# A nanobody against a DUF1488 domain

## The starting interface

The starting design is a 117-residue nanobody facing a helix and neighbouring strand of a DUF1488 domain-containing protein from Burkholderiaceae. All structures and binding effects here are model predictions, not experimental findings.

Target: MRENIQKLYQARIHTFTPECVELQDGTFHFHLRHAVEGTLPSADKLYDIGIFSTSQEGHEAALAYGDKYIAEHKFGI

Starting design: DVQLVESGGGVVQPGGSLRLSCVASGYTSSILLMGWYRQAPGKEREKVAHISGLGRIVYADSAKGRFTISRDESKNTVYLQMNSLRPEDTAAYYCKALSDIGMKFYWGQGTLVTVSS

Predicted structure:
């Protein structure tokens, strides 16, 4: 399973990384972190993915969202 | 809502082939990911393969080289071509889909595959 998505766009690497927090009920809240090479972490964007019963499902969902996001915004096709 | 209906299961001898189909209906323009899972008696449900709307494919190790997942975009249908079947492939096979409306997973009801001589 991919840990993240990396895409070269306008001479910089864009990295999309699934991140989660385990909630008290044992579910997992996932975001997708979008970082651009050469920018500060404070400039990263977080996309809310949702809450999942397993970390594997949330990770897969975050990556699927990232793939669609890249296609819709035409990153370096 | 998305509804998933599997078909194509049956009984085959070892070394045989089957093709499973899963047809999605309802609000299908929102599907990000479709895949196949299986559950053998007494075992936990496990991934077999998945395919994204962009065509990215992942296989479980047990499926690599024998099974092929594919998708027909015009019919919102995903297929699993299973070749060189073995008795350990005997399981209920389930279709699973991810919708980006609510970021929720949906399951089909399953189709039974039995591999025995």
């Amino acid at each position: 399973m991919r840990e993240n998505i990396q895409k070269l766009y306008q001479a910089r690497i864009h990295t999309f990384t699934p991140e989660c927090v385990e909630l008290q009920d044992g579910t997992f809240h996932f975001h997708l972190r979008h970082a651009v090479e050469g920018t500060l972490p404070s400039a990263d964007k977080l996309y809310d993915i949702g809450i999942f019963s397993t970390s594997q499902e949330g990770h897969e969902a975050a990556l699927a969202y990232g793939d669609k996001y890249i296609a819709e915004h035409k990153f370096g096709i | 809502d998305v509804q998933l209906v599997e078909s194509g299961g049956g009984v085959v001898q070892p070394g045989g082939s089957l093709r499973l189909s899963c047809v999605a209906s309802g609000y299908t323009s929102s599907i990000l990911l479709m895949g196949w899972y299986r559950q053998a008696p007494g075992k936990e449900r496990e991934k077999v393969a998945h395919i994204s709307g962009l065509g990215r494919i992942v296989y479980a190790d047990s499926a690599k080289g024998r099974f092929t997942i594919s998708r027909d975009e015009s019919k919102n249908t995903v297929y699993l071509q299973m070749n060189s079947l073995r008795p350990e492939d005997t399981a209920a096979y389930y279709c699973k889909a991810l919708s980006d409306i609510g970021m929720k997973f949906y399951w089909g009801q399953g189709t039974l595959v039995t591999v025995s001589s």

Numbering is sequential along each chain, not by an antibody scheme. The binder's Leu32 (CDR1), His50 and Leu54 (CDR2), and Leu98, Met103 and Phe105 (CDR3) rest on the target. Its Lys47, Arg56, Lys96 and Asp100 form salt bridges with the target's Glu60, Asp67, Glu57 and Lys68, respectively. Each variant is made from the running best, initially this design, and compared with it.

## The loops along the target helix

Problem: The L33F, L54I, K96N, L98F variant and the running best are predicted to bind about equally. True or false?

Solution: False; the variant is predicted to bind far worse, and has no reliable pose. Asn96 cannot keep the salt bridge to the target's Glu57, but three hydrophobic side chains also change shape, so the cause is unclear.

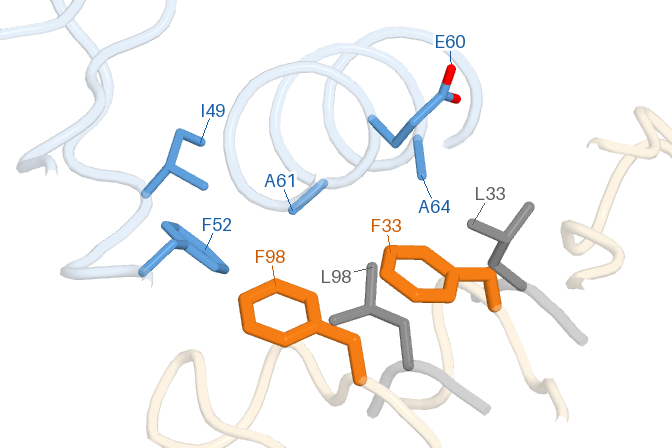
L98F and L33F near target Ile49, Phe52, Glu60 and Ala61, with old side chains gray, new ones orange and target residues blue. Dashes in these pictures mark polar contacts in a single prediction; the text follows the consensus of the predictions, so the two can differ.

Problem: Should I expect L32W, R56W, D100E and F105K together to boost binding?

Solution: No, expect a steep decline. The model cannot place this variant with confidence. It adds two bulky tryptophans, lengthens the acid paired with the target's Lys68, and puts a charge where a ring met the target's Phe52. Any of these could contribute.

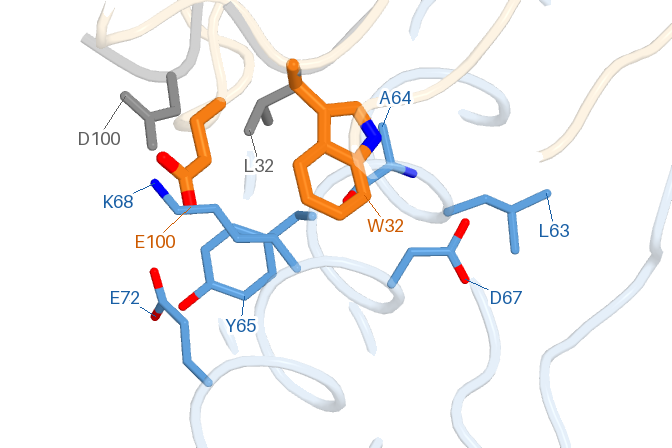
L32W and D100E, laid onto the earlier design's pose, near target Ala64, Tyr65 and Lys68.

Problem: In the model, does M103F tighten or loosen the complex?

Solution: It loosens the modelled complex greatly, leaving no dependable pose. The binder's Met103 lies against the target's Ile49, Ala61 and Tyr65. A flexible chain may fit among them where a rigid ring cannot.

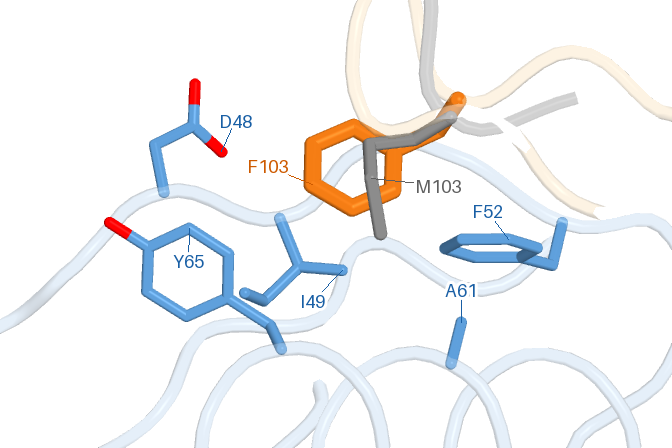
M103F near target Ile49, Ala61 and Tyr65.

Problem: Is the L33K variant predicted to be a stronger or weaker binder than the running best?

Solution: Much weaker, in the prediction. The binder's Leu33, in CDR1, only grazes the target's Glu60. Lysine could in principle pair with that acid, yet no credible pose emerges, suggesting that this position prefers a nonpolar side chain.

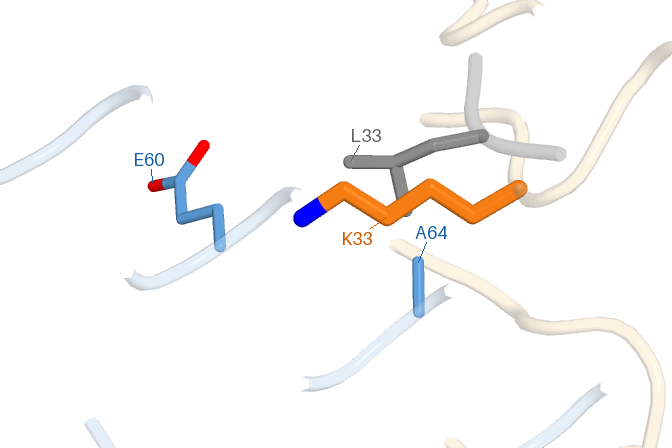
L33K near target Glu60 and Ala64.

Problem: Do L32D, L33A, K96H and L98I together weaken predicted binding?

Solution: Yes, predicted binding is far weaker, and the pose is uncertain. Asp32 brings charge to a leucine's place against the target's Ala64 and Tyr65, while His96 probably gives up the salt bridge to the target's Glu57. Neither effect can be separated from the changes at 33 and 98.

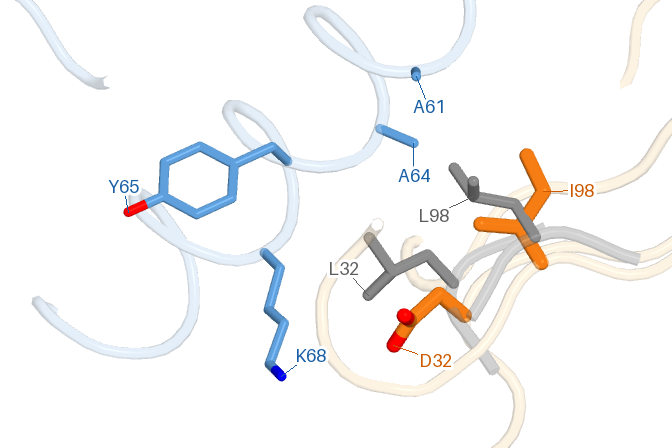
L32D and L98I, laid onto the earlier design's pose, near target Ala61, Ala64 and Tyr65.

## The strand edge and the helix flanks

Problem: The L98Y variant and the running best are predicted to bind about equally. True or false?

Solution: False; the variant is predicted to bind better. The binder's Leu98 reaches only the target's Ala61. Tyr98 keeps that contact, adds the target's Ile49 and Phe52, and hydrogen-bonds to the Ile49 backbone, plausibly anchoring CDR3 to the strand. The binder's Met103 trades the target's Ala61 for Asp48 and Gly50, and its Asp100 settles against the target's Tyr65. L98Y is carried forward in the new running best.

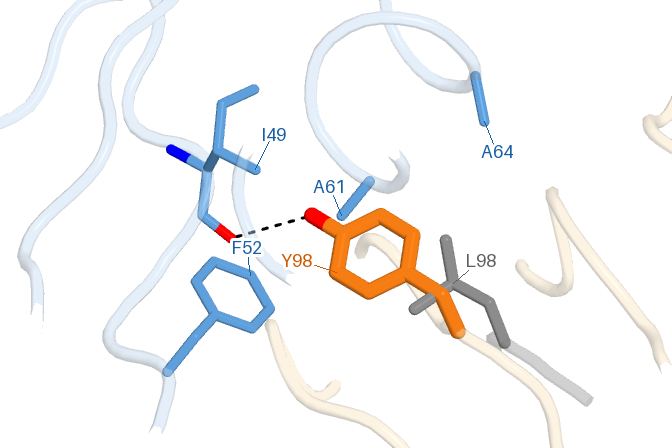
L98Y near target Ile49, Phe52 and Ala61.

Problem: Should I expect R56H to boost binding?

Solution: No, expect about the same binding. The binder's Arg56 pairs with the target's Asp67 but sits close to the target's like-charged Arg2. His56 still touches Arg2, with neither attraction nor repulsion, so the two may cancel. The binder's Ser52 also gains a hydrogen bond to Asp67. Arg56 stays.

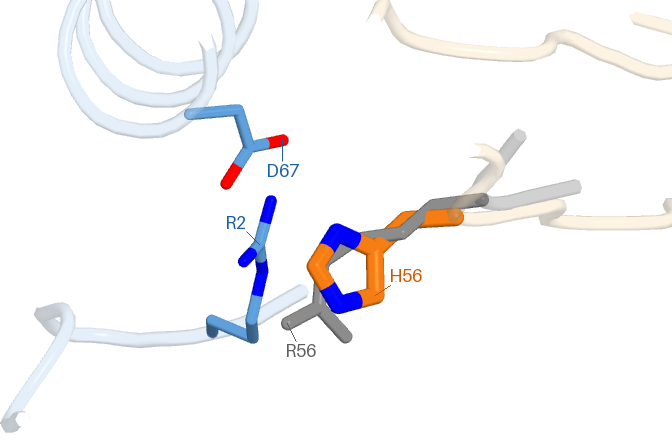
R56H near target Arg2 and Asp67.

Problem: In the model, does F105S tighten or loosen the complex?

Solution: It loosens the modelled complex greatly. The binder's Phe105 covers the target's Phe52, Glu57 and Ala61, whereas serine just brushes Glu57. The binder's Lys47 also loses its salt bridge to the target's Glu60. Small gains elsewhere apparently cannot replace the ring's packing.

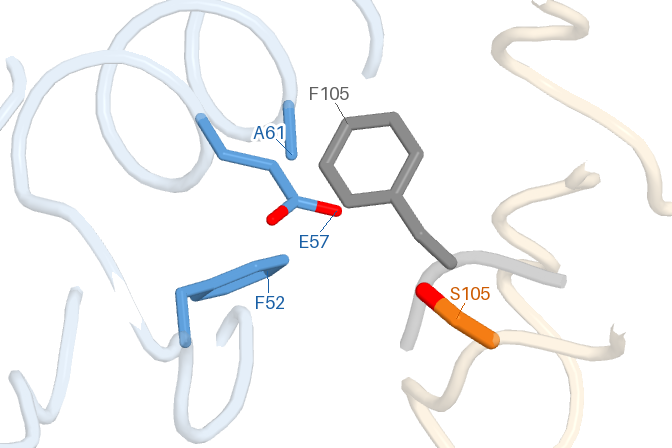
F105S near target Phe52, Glu57 and Ala61.

Problem: Is the L32F variant predicted to be a stronger or weaker binder than the running best?

Solution: Far weaker, by prediction. The binder's Phe32 meets the same target residues as leucine, Ala64, Tyr65 and Lys68, and the binder's Ile31 backbone and Ser52 even gain hydrogen bonds. The contacts do not explain the drop.

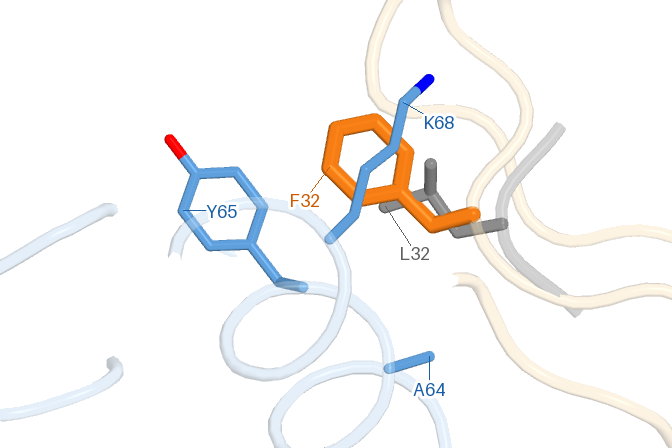
L32F near target Ala64, Tyr65 and Lys68.

Problem: Does R56G make this design a weaker predicted binder?

Solution: No, predicted binding is about unchanged. The binder's Gly56 keeps no lasting contact with the target's Arg2 or Asp67. As with histidine, this suggests that arginine offers little net benefit. The running best is kept.

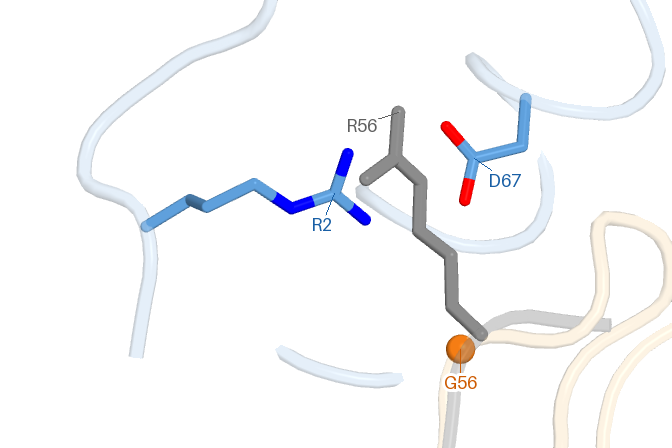
R56G near target Arg2 and Asp67.

## CDR3 packing and the neighbouring loops

Problem: The S30R, H50F, L54V, F105L variant and the running best are predicted to bind about equally. True or false?

Solution: False; predicted binding is far worse, with no trustworthy pose. Position 105 loses its ring against the target's Phe52, 54 shrinks beside the target's Ala71, and 50 turns nonpolar beside the target's Glu60. Arg30 replaces a serine without stable contacts. No single culprit can be named.

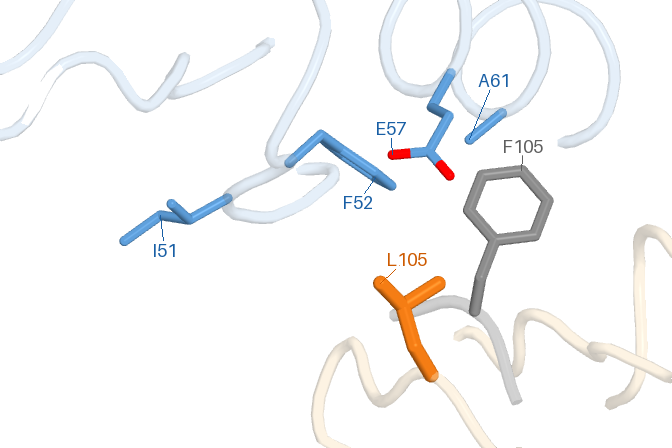
F105L near target Phe52, Glu57 and Ala61.

Problem: Should I expect S52T, L54F, Y98L and M103L together to boost binding?

Solution: No, expect a large decline. The model finds no convincing pose. Reverting the binder's Tyr98 removes the hydrogen bond to the target's Ile49, which probably costs something. Branched Leu103 beside the strand and the two CDR2 mutations near the target's Asp67 have unknown shares.

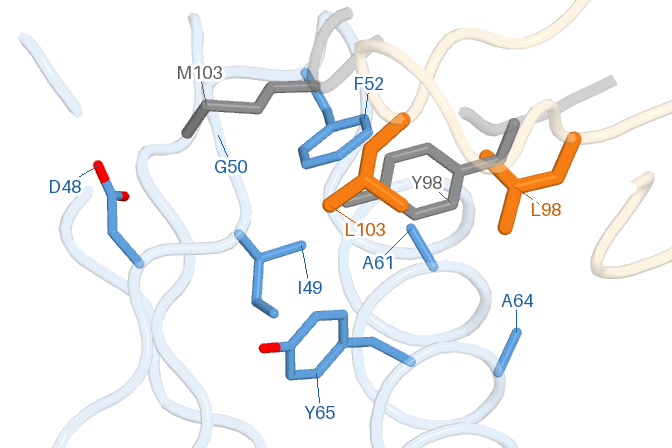
M103L and Y98L near target Asp48, Ile49, Gly50 and Phe52.

Problem: In the model, does D100G tighten or loosen the complex?

Solution: It loosens the modelled complex greatly, and the pose becomes unreliable. The binder's Asp100 leans on the target's Tyr65 and, in the starting design, pairs with Lys68. Glycine can do neither and may also make CDR3 too flexible.

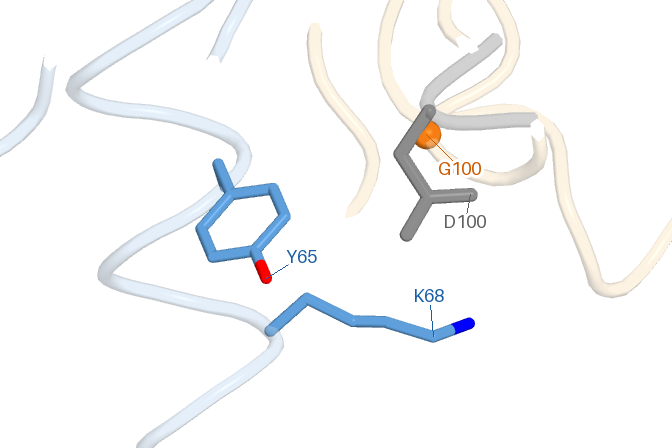
D100G near target Tyr65 and Lys68.

Problem: Is the L33Y variant predicted to be a stronger or weaker binder than the running best?

Solution: Weaker, in the prediction. The binder's Tyr33 keeps leucine's contact with the target's Glu60 and adds a hydrogen bond to it, but the binder's His50 loses touch with that glutamate. The larger ring may displace its neighbour.

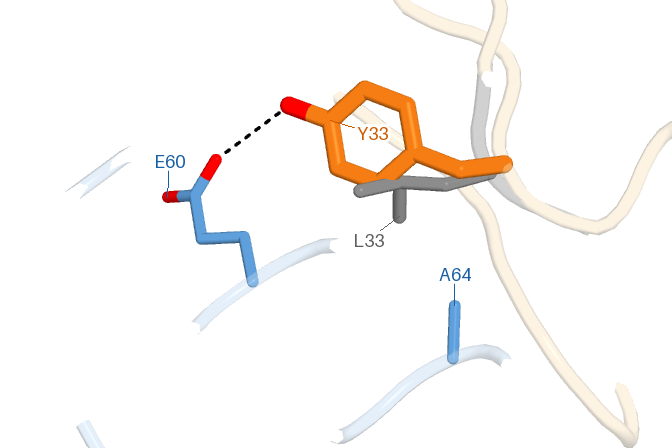
L33Y near target Glu60 and Ala64.

Problem: Do S30G, L54R, Y98W and F105W together weaken predicted binding?

Solution: Yes, it is predicted to be far weaker, with no settled pose. Two tryptophans may crowd the target's Phe52, and Trp98 lacks the hydroxyl suited to the target's Ile49 backbone. Charged Arg54 and flexible Gly30 arrive with them, so these remain guesses.

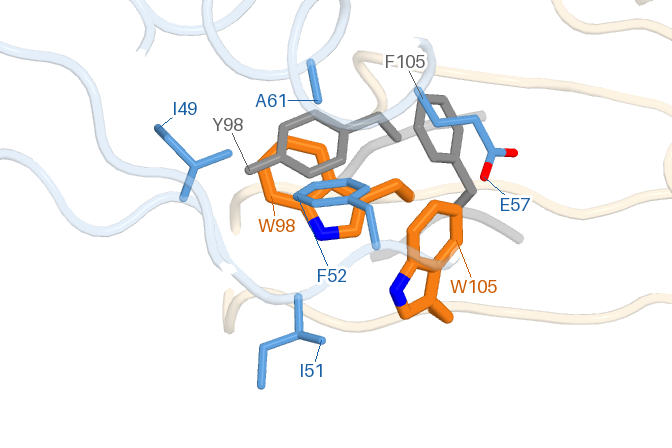
Y98W and F105W near target Ile49, Phe52 and Glu57.

Problem: The M103W variant and the running best are predicted to bind about equally. True or false?

Solution: False; the variant is predicted to bind far worse and cannot be placed reliably. The binder's Met103 now runs along the target's Asp48, Ile49 and Gly50. Like phenylalanine, tryptophan seems too bulky or rigid here.

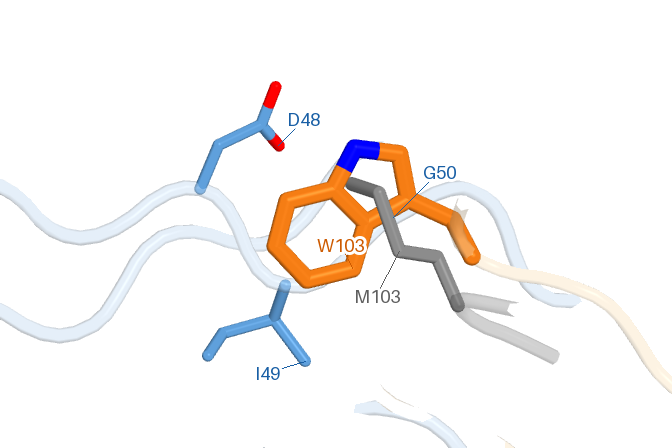
M103W near target Asp48, Ile49 and Gly50.

Problem: Should I expect L33I, L54F, R56N and K104R together to boost binding?

Solution: Yes, a boost is predicted. The binder's Ile33 adds the target's Ala64 to its Glu60 contact, and Phe54 adds the target's Lys68 to Asp67 and Ala71. Neutral Asn56 hydrogen-bonds to Asp67, replacing the salt bridge without repelling the target's Arg2. Arg104 has no persistent contact, where lysine skimmed the target's Phe52. The binder's Tyr98 and Phe105 lose packing against the target's Ile49 and Ala61, respectively.

Broader helix coverage and less repulsion may explain the gain, but no mutation earns individual credit. All four are carried forward.

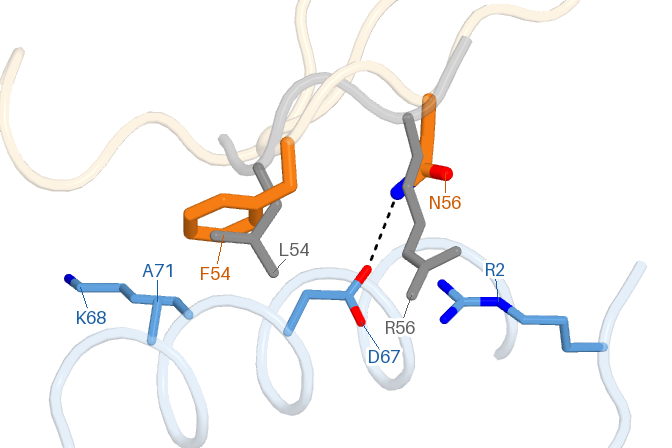
L54F and R56N near target Arg2, Asp67, Lys68 and Ala71.

## What this target wants

The best design overall carries L33I, L54F, R56N, L98Y and K104R. It has a confidently modelled interface and is predicted to bind far better than the start.

Final design: DVQLVESGGGVVQPGGSLRLSCVASGYTSSILIMGWYRQAPGKEREKVAHISGFGNIVYADSAKGRFTISRDESKNTVYLQMNSLRPEDTAAYYCKAYSDIGMRFYWGQGTLVTVSS

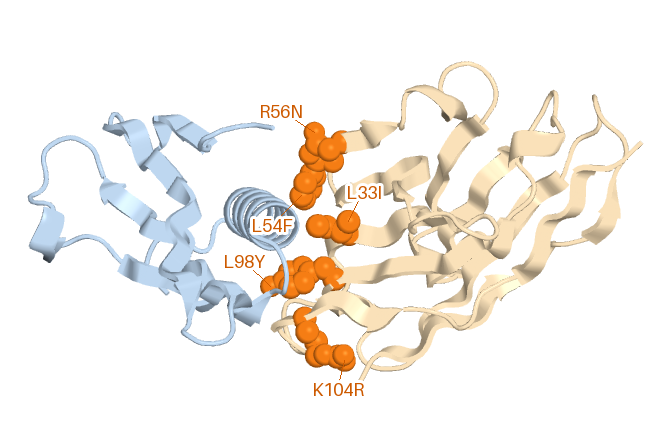
The final complex, with the target pale blue, the binder pale orange and side chains that differ from the start as orange spheres.

Along the target's strand, the predictions favor three CDR3 residues: tyrosine at 98 to hydrogen-bond with the Ile49 backbone, flexible methionine at 103, and phenylalanine at 105 against Phe52.

Along the helix, they favor leucine at binder position 32, a branched aliphatic residue at 33, and aspartate at 100 beside the target's Tyr65 and Lys68. Phenylalanine at 54 and asparagine at 56 are supported only in combination, and 56 tolerates histidine or glycine. The binder's Lys47 and Lys96 complement the target's Glu60 and Glu57, though neither is tested alone.

The predictions argue against aromatic rings at 32 and 103, lysine or tyrosine at 33, and stripping down the side chains at 100 and 105.